Replacements in a minibinder against a DUF4325 domain-containing protein

The target was a bacterial DUF4325 domain-containing protein.

Target sequence: MVSMAYKKIELENNQTLIISDLSREISADAYVVIMKANIEINIEKELFFEAPLSDFKFEDILATLGDKVIYEYKIERNFIMSKEKDRVFETLVKTFLDNLGQYVAKPNFPGKFILKEYKDRIK

Starting binder: MNEEEILKEMKITIKKIKEKKLEVREAYNSGKDDDEVVKVFRQLEKIYYIFDILYYEYKKAQQ

Structure prediction before any mutation:
Amino acid sequence: MVSMAYKKIELENNQTLIISDLSREISADAYVVIMKANIEINIEKELFFEAPLSDFKFEDILATLGDKVIYEYKIERNFIMSKEKDRVFETLVKTFLDNLGQYVAKPNFPGKFILKEYKDRIK
Amino acid sequence: MNEEEILKEMKITIKKIKEKKLEVREAYNSGKDDDEVVKVFRQLEKIYYIFDILYYEYKKAQQ
């Protein structure tokens, strides 16, 4: 099954942000509007120039997490009329980009996110 | 709520949006992890949703 990609954004930190429309009709003329934003982050040493590893070792991170991690943000709105579906979805996208776009584009975001995932895994 | 009361609540909500946007920016600029950043952003998103409801009610009250 191929997801409906709404927007694909090349970020300043060389990551690719994919915004997907996962909305579906739930009854006659009513939708659940679903916006997903994700970034597939390949785990590479260069990402840690901006997010230093401290006492952690790159080899251990790879062994624990594999070669990639997925950043994901997802939000939904229930019982949206069909005539409002597109407007609601576009509003969710705009709200995400306006307020978190700069965050996920930071040079140190990919490395920091990998480290956070690693730390959560080894707890 | 009448039109005047709805408009008053919209103005309060706009102020809350401005304040919460600063909290989101401060969260990710202060080095909080993604869980904490997303938590603050979800709070902001809820305030935007409340504003959308108020705006709909305001337009309905003007008819």

All structures and changes in binding described here were computed, not measured.

Step 1 made Y48->N/Y49->D in the binder's second helix, where Y48 rested on target T95 and Y49 on target R77. Predicted binding was weaker, and the starting design remained the current lead. D49 formed a salt bridge with R77, but N48 hardly reached T95. The new charge pair apparently did not make up for losing two aromatic rings.

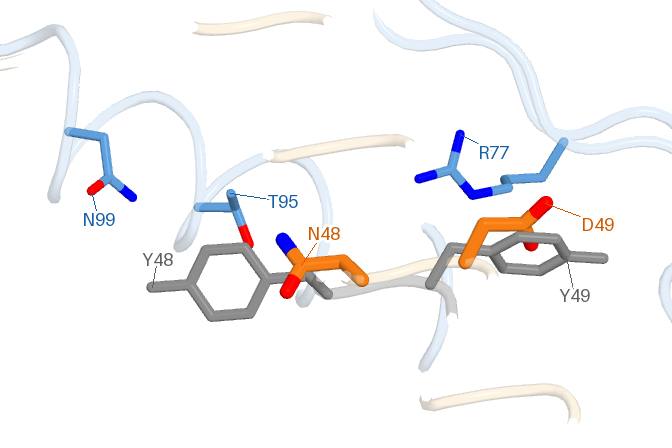
Y48->N/Y49->D with target R77, T95 and N99; old side chains are gray, new ones orange and target residues blue. Dashes in these pictures mark polar contacts in a single prediction; the discussion ignores those that don't recur across predictions.

Step 2 tried D34->H in helix 2. The aspartate hydrogen-bonded to target Y71 and Y103 and lay against both, as well as F113. The variant was predicted to engage the target far less strongly than the current lead. The binder shifted, and H34 kept the Y71 bond but lost the Y103 bond and the F113 contact. The larger ring probably fitted poorly among these aromatics.

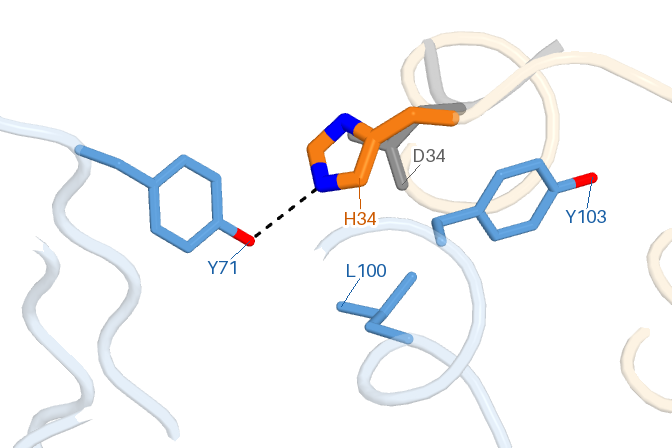
D34->H with target Y71, L100 and Y103, the old binder laid onto the new pose.

Step 3, E45->A, replaced a helix 2 glutamate that leaned on target I75 and paired with target R77. Predicted affinity fell sharply. No reliable bound arrangement emerged, but alanine has neither the charge nor the reach for those contacts, which may explain the loss.

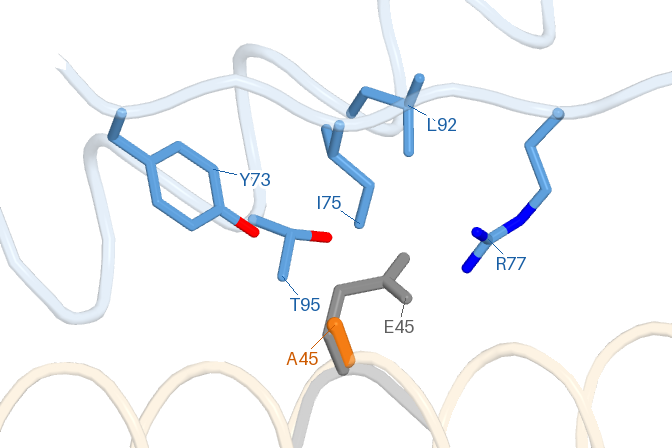
E45->A laid onto the earlier pose, with target Y73, I75, R77, L92 and T95.

Step 4 was K21->E/E45->Q, changing the same glutamate and a helix 1 lysine that grazed target N99. Against the current lead, computed binding was far worse. The binder could not be placed with confidence. Glutamine keeps glutamate's length without its charge, so the result fitted a need for the R77 salt bridge, although E21 may have contributed.

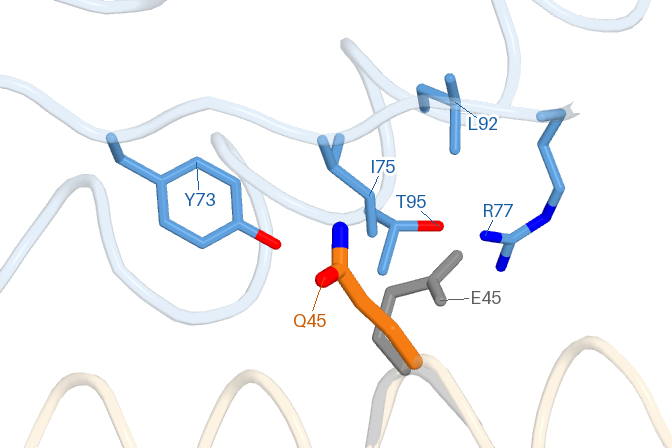
E45->Q laid onto the earlier pose, with target Y73, I75, R77, L92 and T95.

Step 5 made Y28->W/K32->Q. In helix 1, Y28 hydrogen-bonded to target Q102 and lay against Y103 and K106, while K32, in the binder's loop, brushed target K112. With both in place, the binder was predicted to bind much worse. Its pose was uncertain. Tryptophan is bulkier and lacks tyrosine's hydroxyl, a possible cause that could not be separated from the loop replacement.

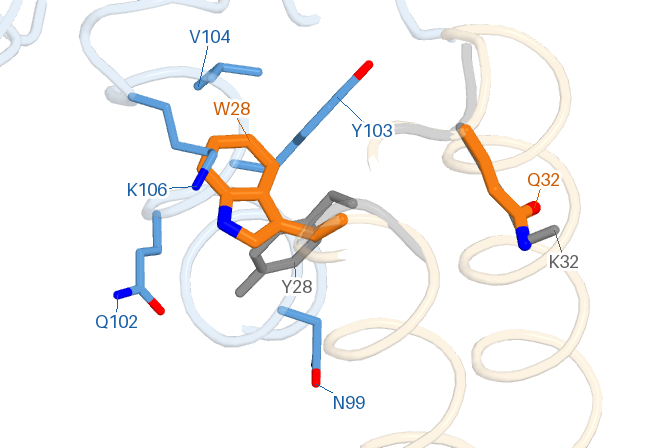
Y28->W/K32->Q laid onto the earlier pose, with target N99, Q102, Y103, V104 and K106.

Step 6 evaluated L44->Q, at a helix 2 leucine resting on target N99. The prediction was strongly unfavorable. There was no dependable pose to inspect, but the site may need a nonpolar side chain despite its polar neighbor.

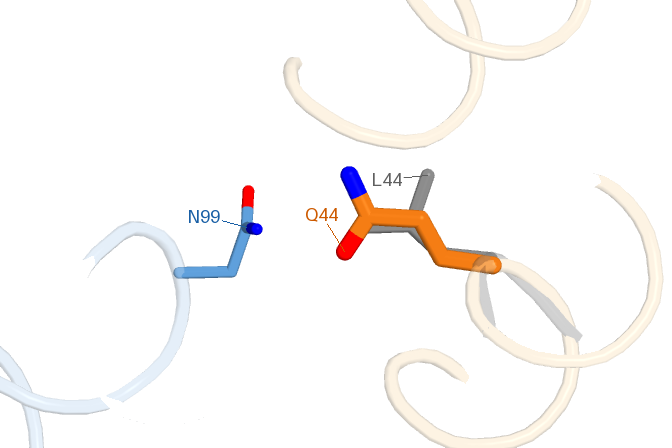
L44->Q laid onto the earlier pose, with target N99.

Step 7, D34->P/Y49->E, replaced the aspartate beside target Y71, Y103 and F113 and the tyrosine on target R77. Modelled binding was far weaker, and the complex was left unresolved. Proline removes both the carboxylate and a backbone NH, which could have disturbed this end of helix 2, though its effect was not isolated.

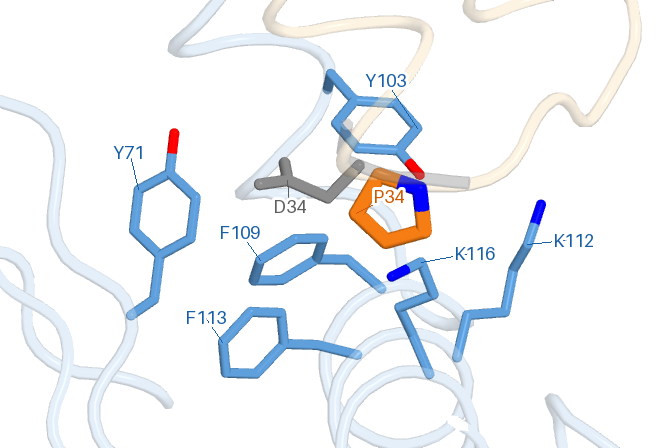
D34->P with target Y71, Y103, F109, K112, F113 and K116.

Step 8 made K21->R/Y56->M. K21 only grazed target N99, and Y56, in helix 2, had no lasting target contact. The variant was predicted to engage the target more strongly and became the current lead, carrying both replacements forward. R21 lay against N99 and hydrogen-bonded to it, while M56 lightly touched target E84 and R87. Arginine's longer reach and additional donors offered a plausible reason, but neither replacement was tested alone.

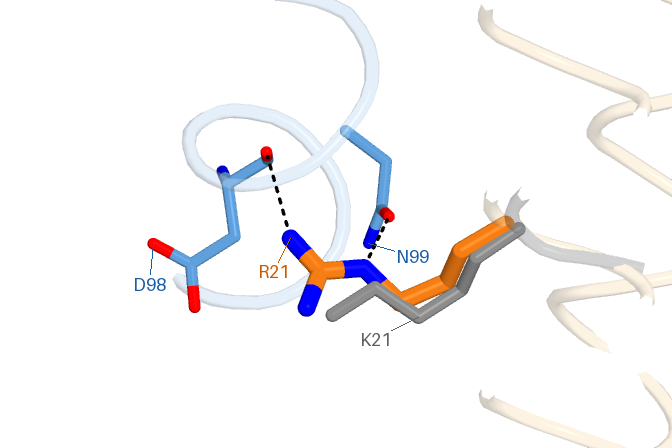
K21->R with target D98 and N99.

Step 9 tried V24->F in helix 1, where valine just reached target N99 and L100. Expected affinity dropped steeply. F24 pressed against both residues, but binder R21 lost its packing against N99, and binder D34 lost its contacts with target Y71. The ring may have crowded the interface and displaced its neighbors.

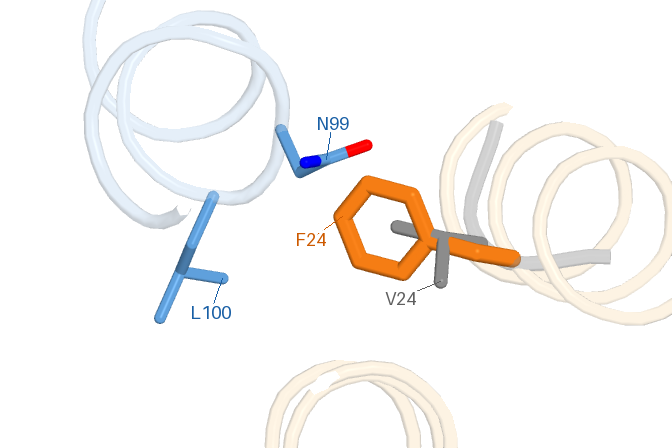
V24->F with target N99 and L100.

Step 10 was R25->F/D34->H. R25, in helix 1, had no persistent target partner, while D34 sat against target Y71, Y103 and F113. Relative to the current lead, the computed result was far worse. F25 found no partner either. H34 hydrogen-bonded to Y71 and made a backbone hydrogen bond with Y103, but left F113, and binder D33 and D35 stopped packing against target K116. These losses suggested position 34 as the cause.

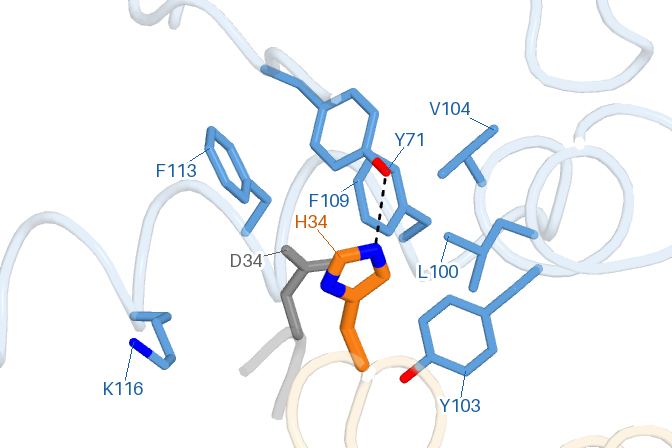
D34->H with target Y71, L100, Y103, V104, F109, F113 and K116.

Step 11 applied D34->H alone to the current lead, at the same aromatic site. With it in place, the binder was expected to bind far worse. The contacts changed as in step 10, so histidine was enough to cause the loss, perhaps by loosening the fit around target F113 and K116.

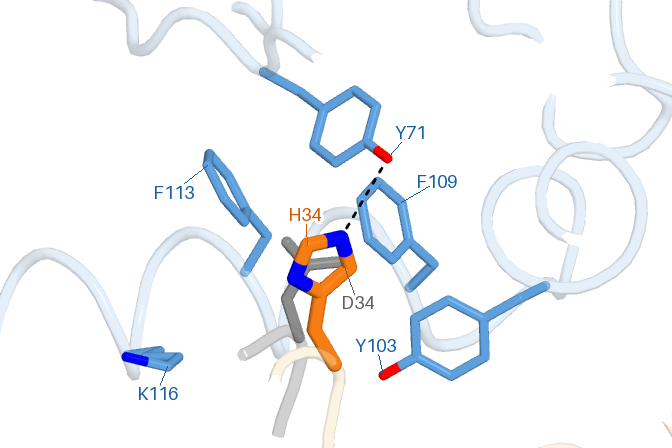
D34->H with target Y71, Y103, F109, F113 and K116.

Step 12, K32->E, reversed the charge of the loop residue that brushed target K112. The predicted effect on binding was unfavorable. E32 remained at the edge of contact with K112 and formed no salt bridge. The contacts did not explain the decline.

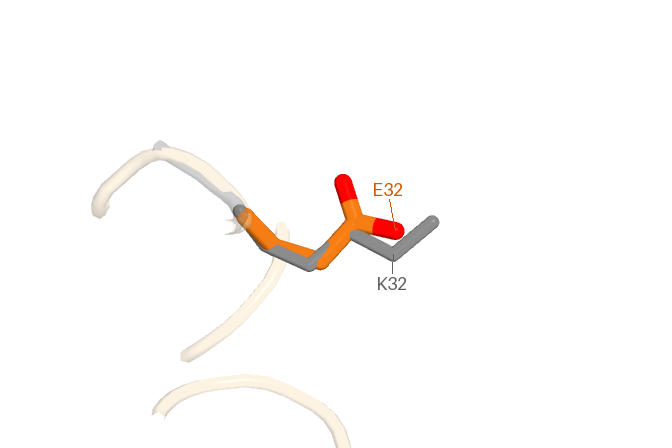
K32->E, with no target residue close enough to be drawn.

Step 13 made D34->H/Y49->I, changing the aspartate among the target's aromatics and the tyrosine against target R77. Predicted binding was much weaker. No trustworthy pose was obtained. Given the earlier results, H34 could account for the drop, leaving the effect of I49 unknown.

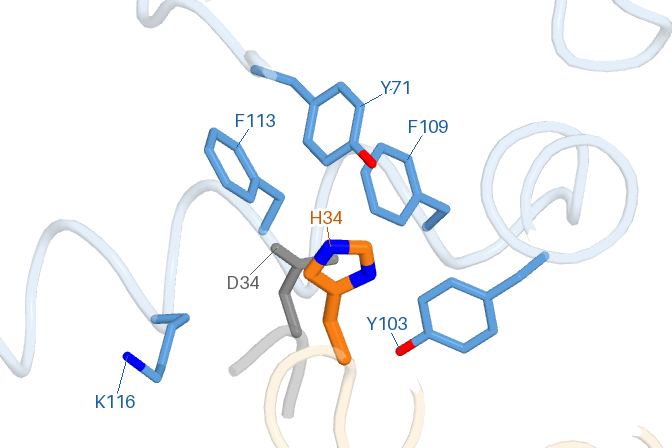
D34->H with target Y71, Y103, F109, F113 and K116.

Step 14 tried V38->M, at a helix 2 valine that touched target Y73. The variant was modelled to engage the target more strongly and became the current lead. M38 kept Y73 and also reached target L100, suggesting that a longer, flexible nonpolar chain filled this hydrophobic patch better. Binder D34 lost its Y71 contacts and its packing against Y103, so those appeared dispensable here; it retained the Y103 hydrogen bond and the F113 contact.

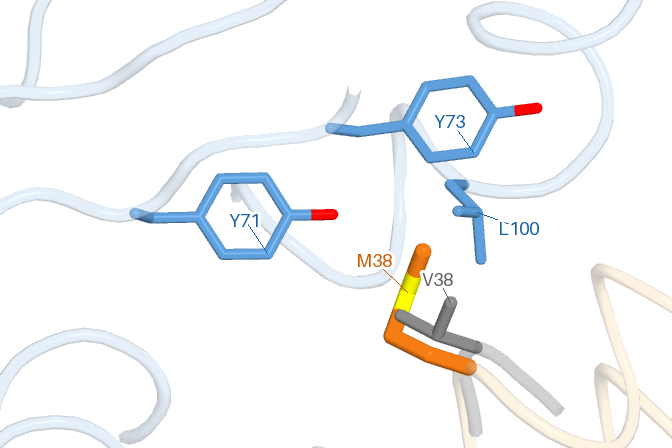
V38->M with target Y71, Y73 and L100.

Step 15 was K32->R, at the loop lysine that skimmed target K112. Predicted affinity held about steady, and the replacement was not kept. R32 also only skimmed K112, which probably explained the small effect. Binder N29 gained a hydrogen bond to target K106, and M38 a contact with target Y71, without evident benefit.

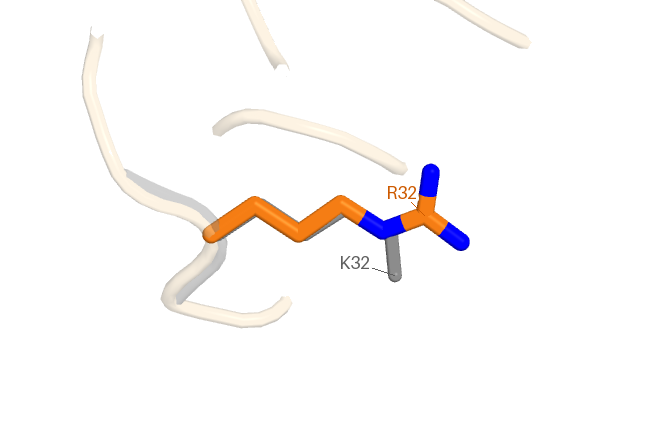
K32->R, with no target residue close enough to be drawn.

Step 16 made R25->F alone, replacing the helix 1 arginine that lacked a steady target contact. Computed binding was roughly equivalent to that of the current lead, which was retained. F25 settled against target N99, but a ring on this polar side chain seemed to add little.

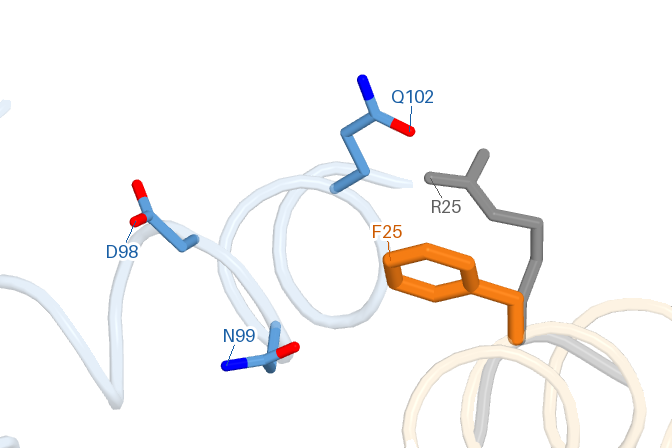
R25->F with target D98, N99 and Q102.

The best design came from step 14 and carried K21->R/V38->M/Y56->M. It was predicted to bind far better than the starting binder, with a confidently modelled interface.

Final binder: MNEEEILKEMKITIKKIKEKRLEVREAYNSGKDDDEVMKVFRQLEKIYYIFDILYMEYKKAQQ

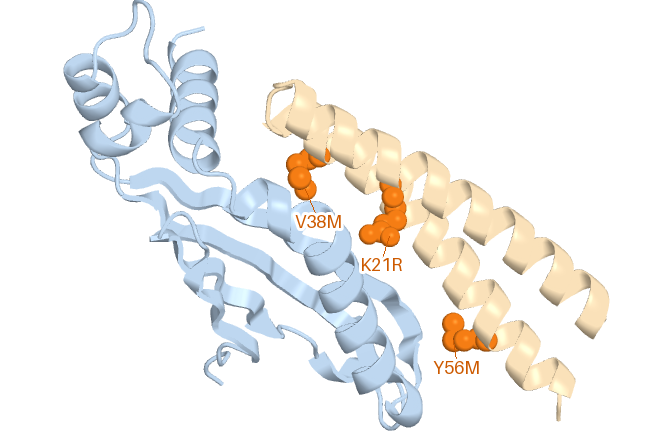
The whole final complex, with the target pale blue, the binder pale orange and the side chains from K21->R/V38->M/Y56->M as orange spheres.

Overall, the predictions favored a nonpolar center on binder helix 2: methionine at 38 spanning target Y73 and L100, and leucine at 44 against target N99. Binder F41, never varied, touched target Y73, T95, F96, N99 and L100. On either side they favored acids, with aspartate at 34 by target Y103 and F113 and glutamate at 45 paired with target R77. Arginine at 21, bonded to target N99, was favored together with methionine at 56. Tyrosines at 28, 48 and 49 also seemed worth keeping, though they were changed only in paired replacements.

The predictions argued against histidine at 34, alanine at 45, glutamine at 44, phenylalanine at 24 and glutamate at 32. Arginine at 32 and phenylalanine at 25 were tolerated but brought no clear predicted gain.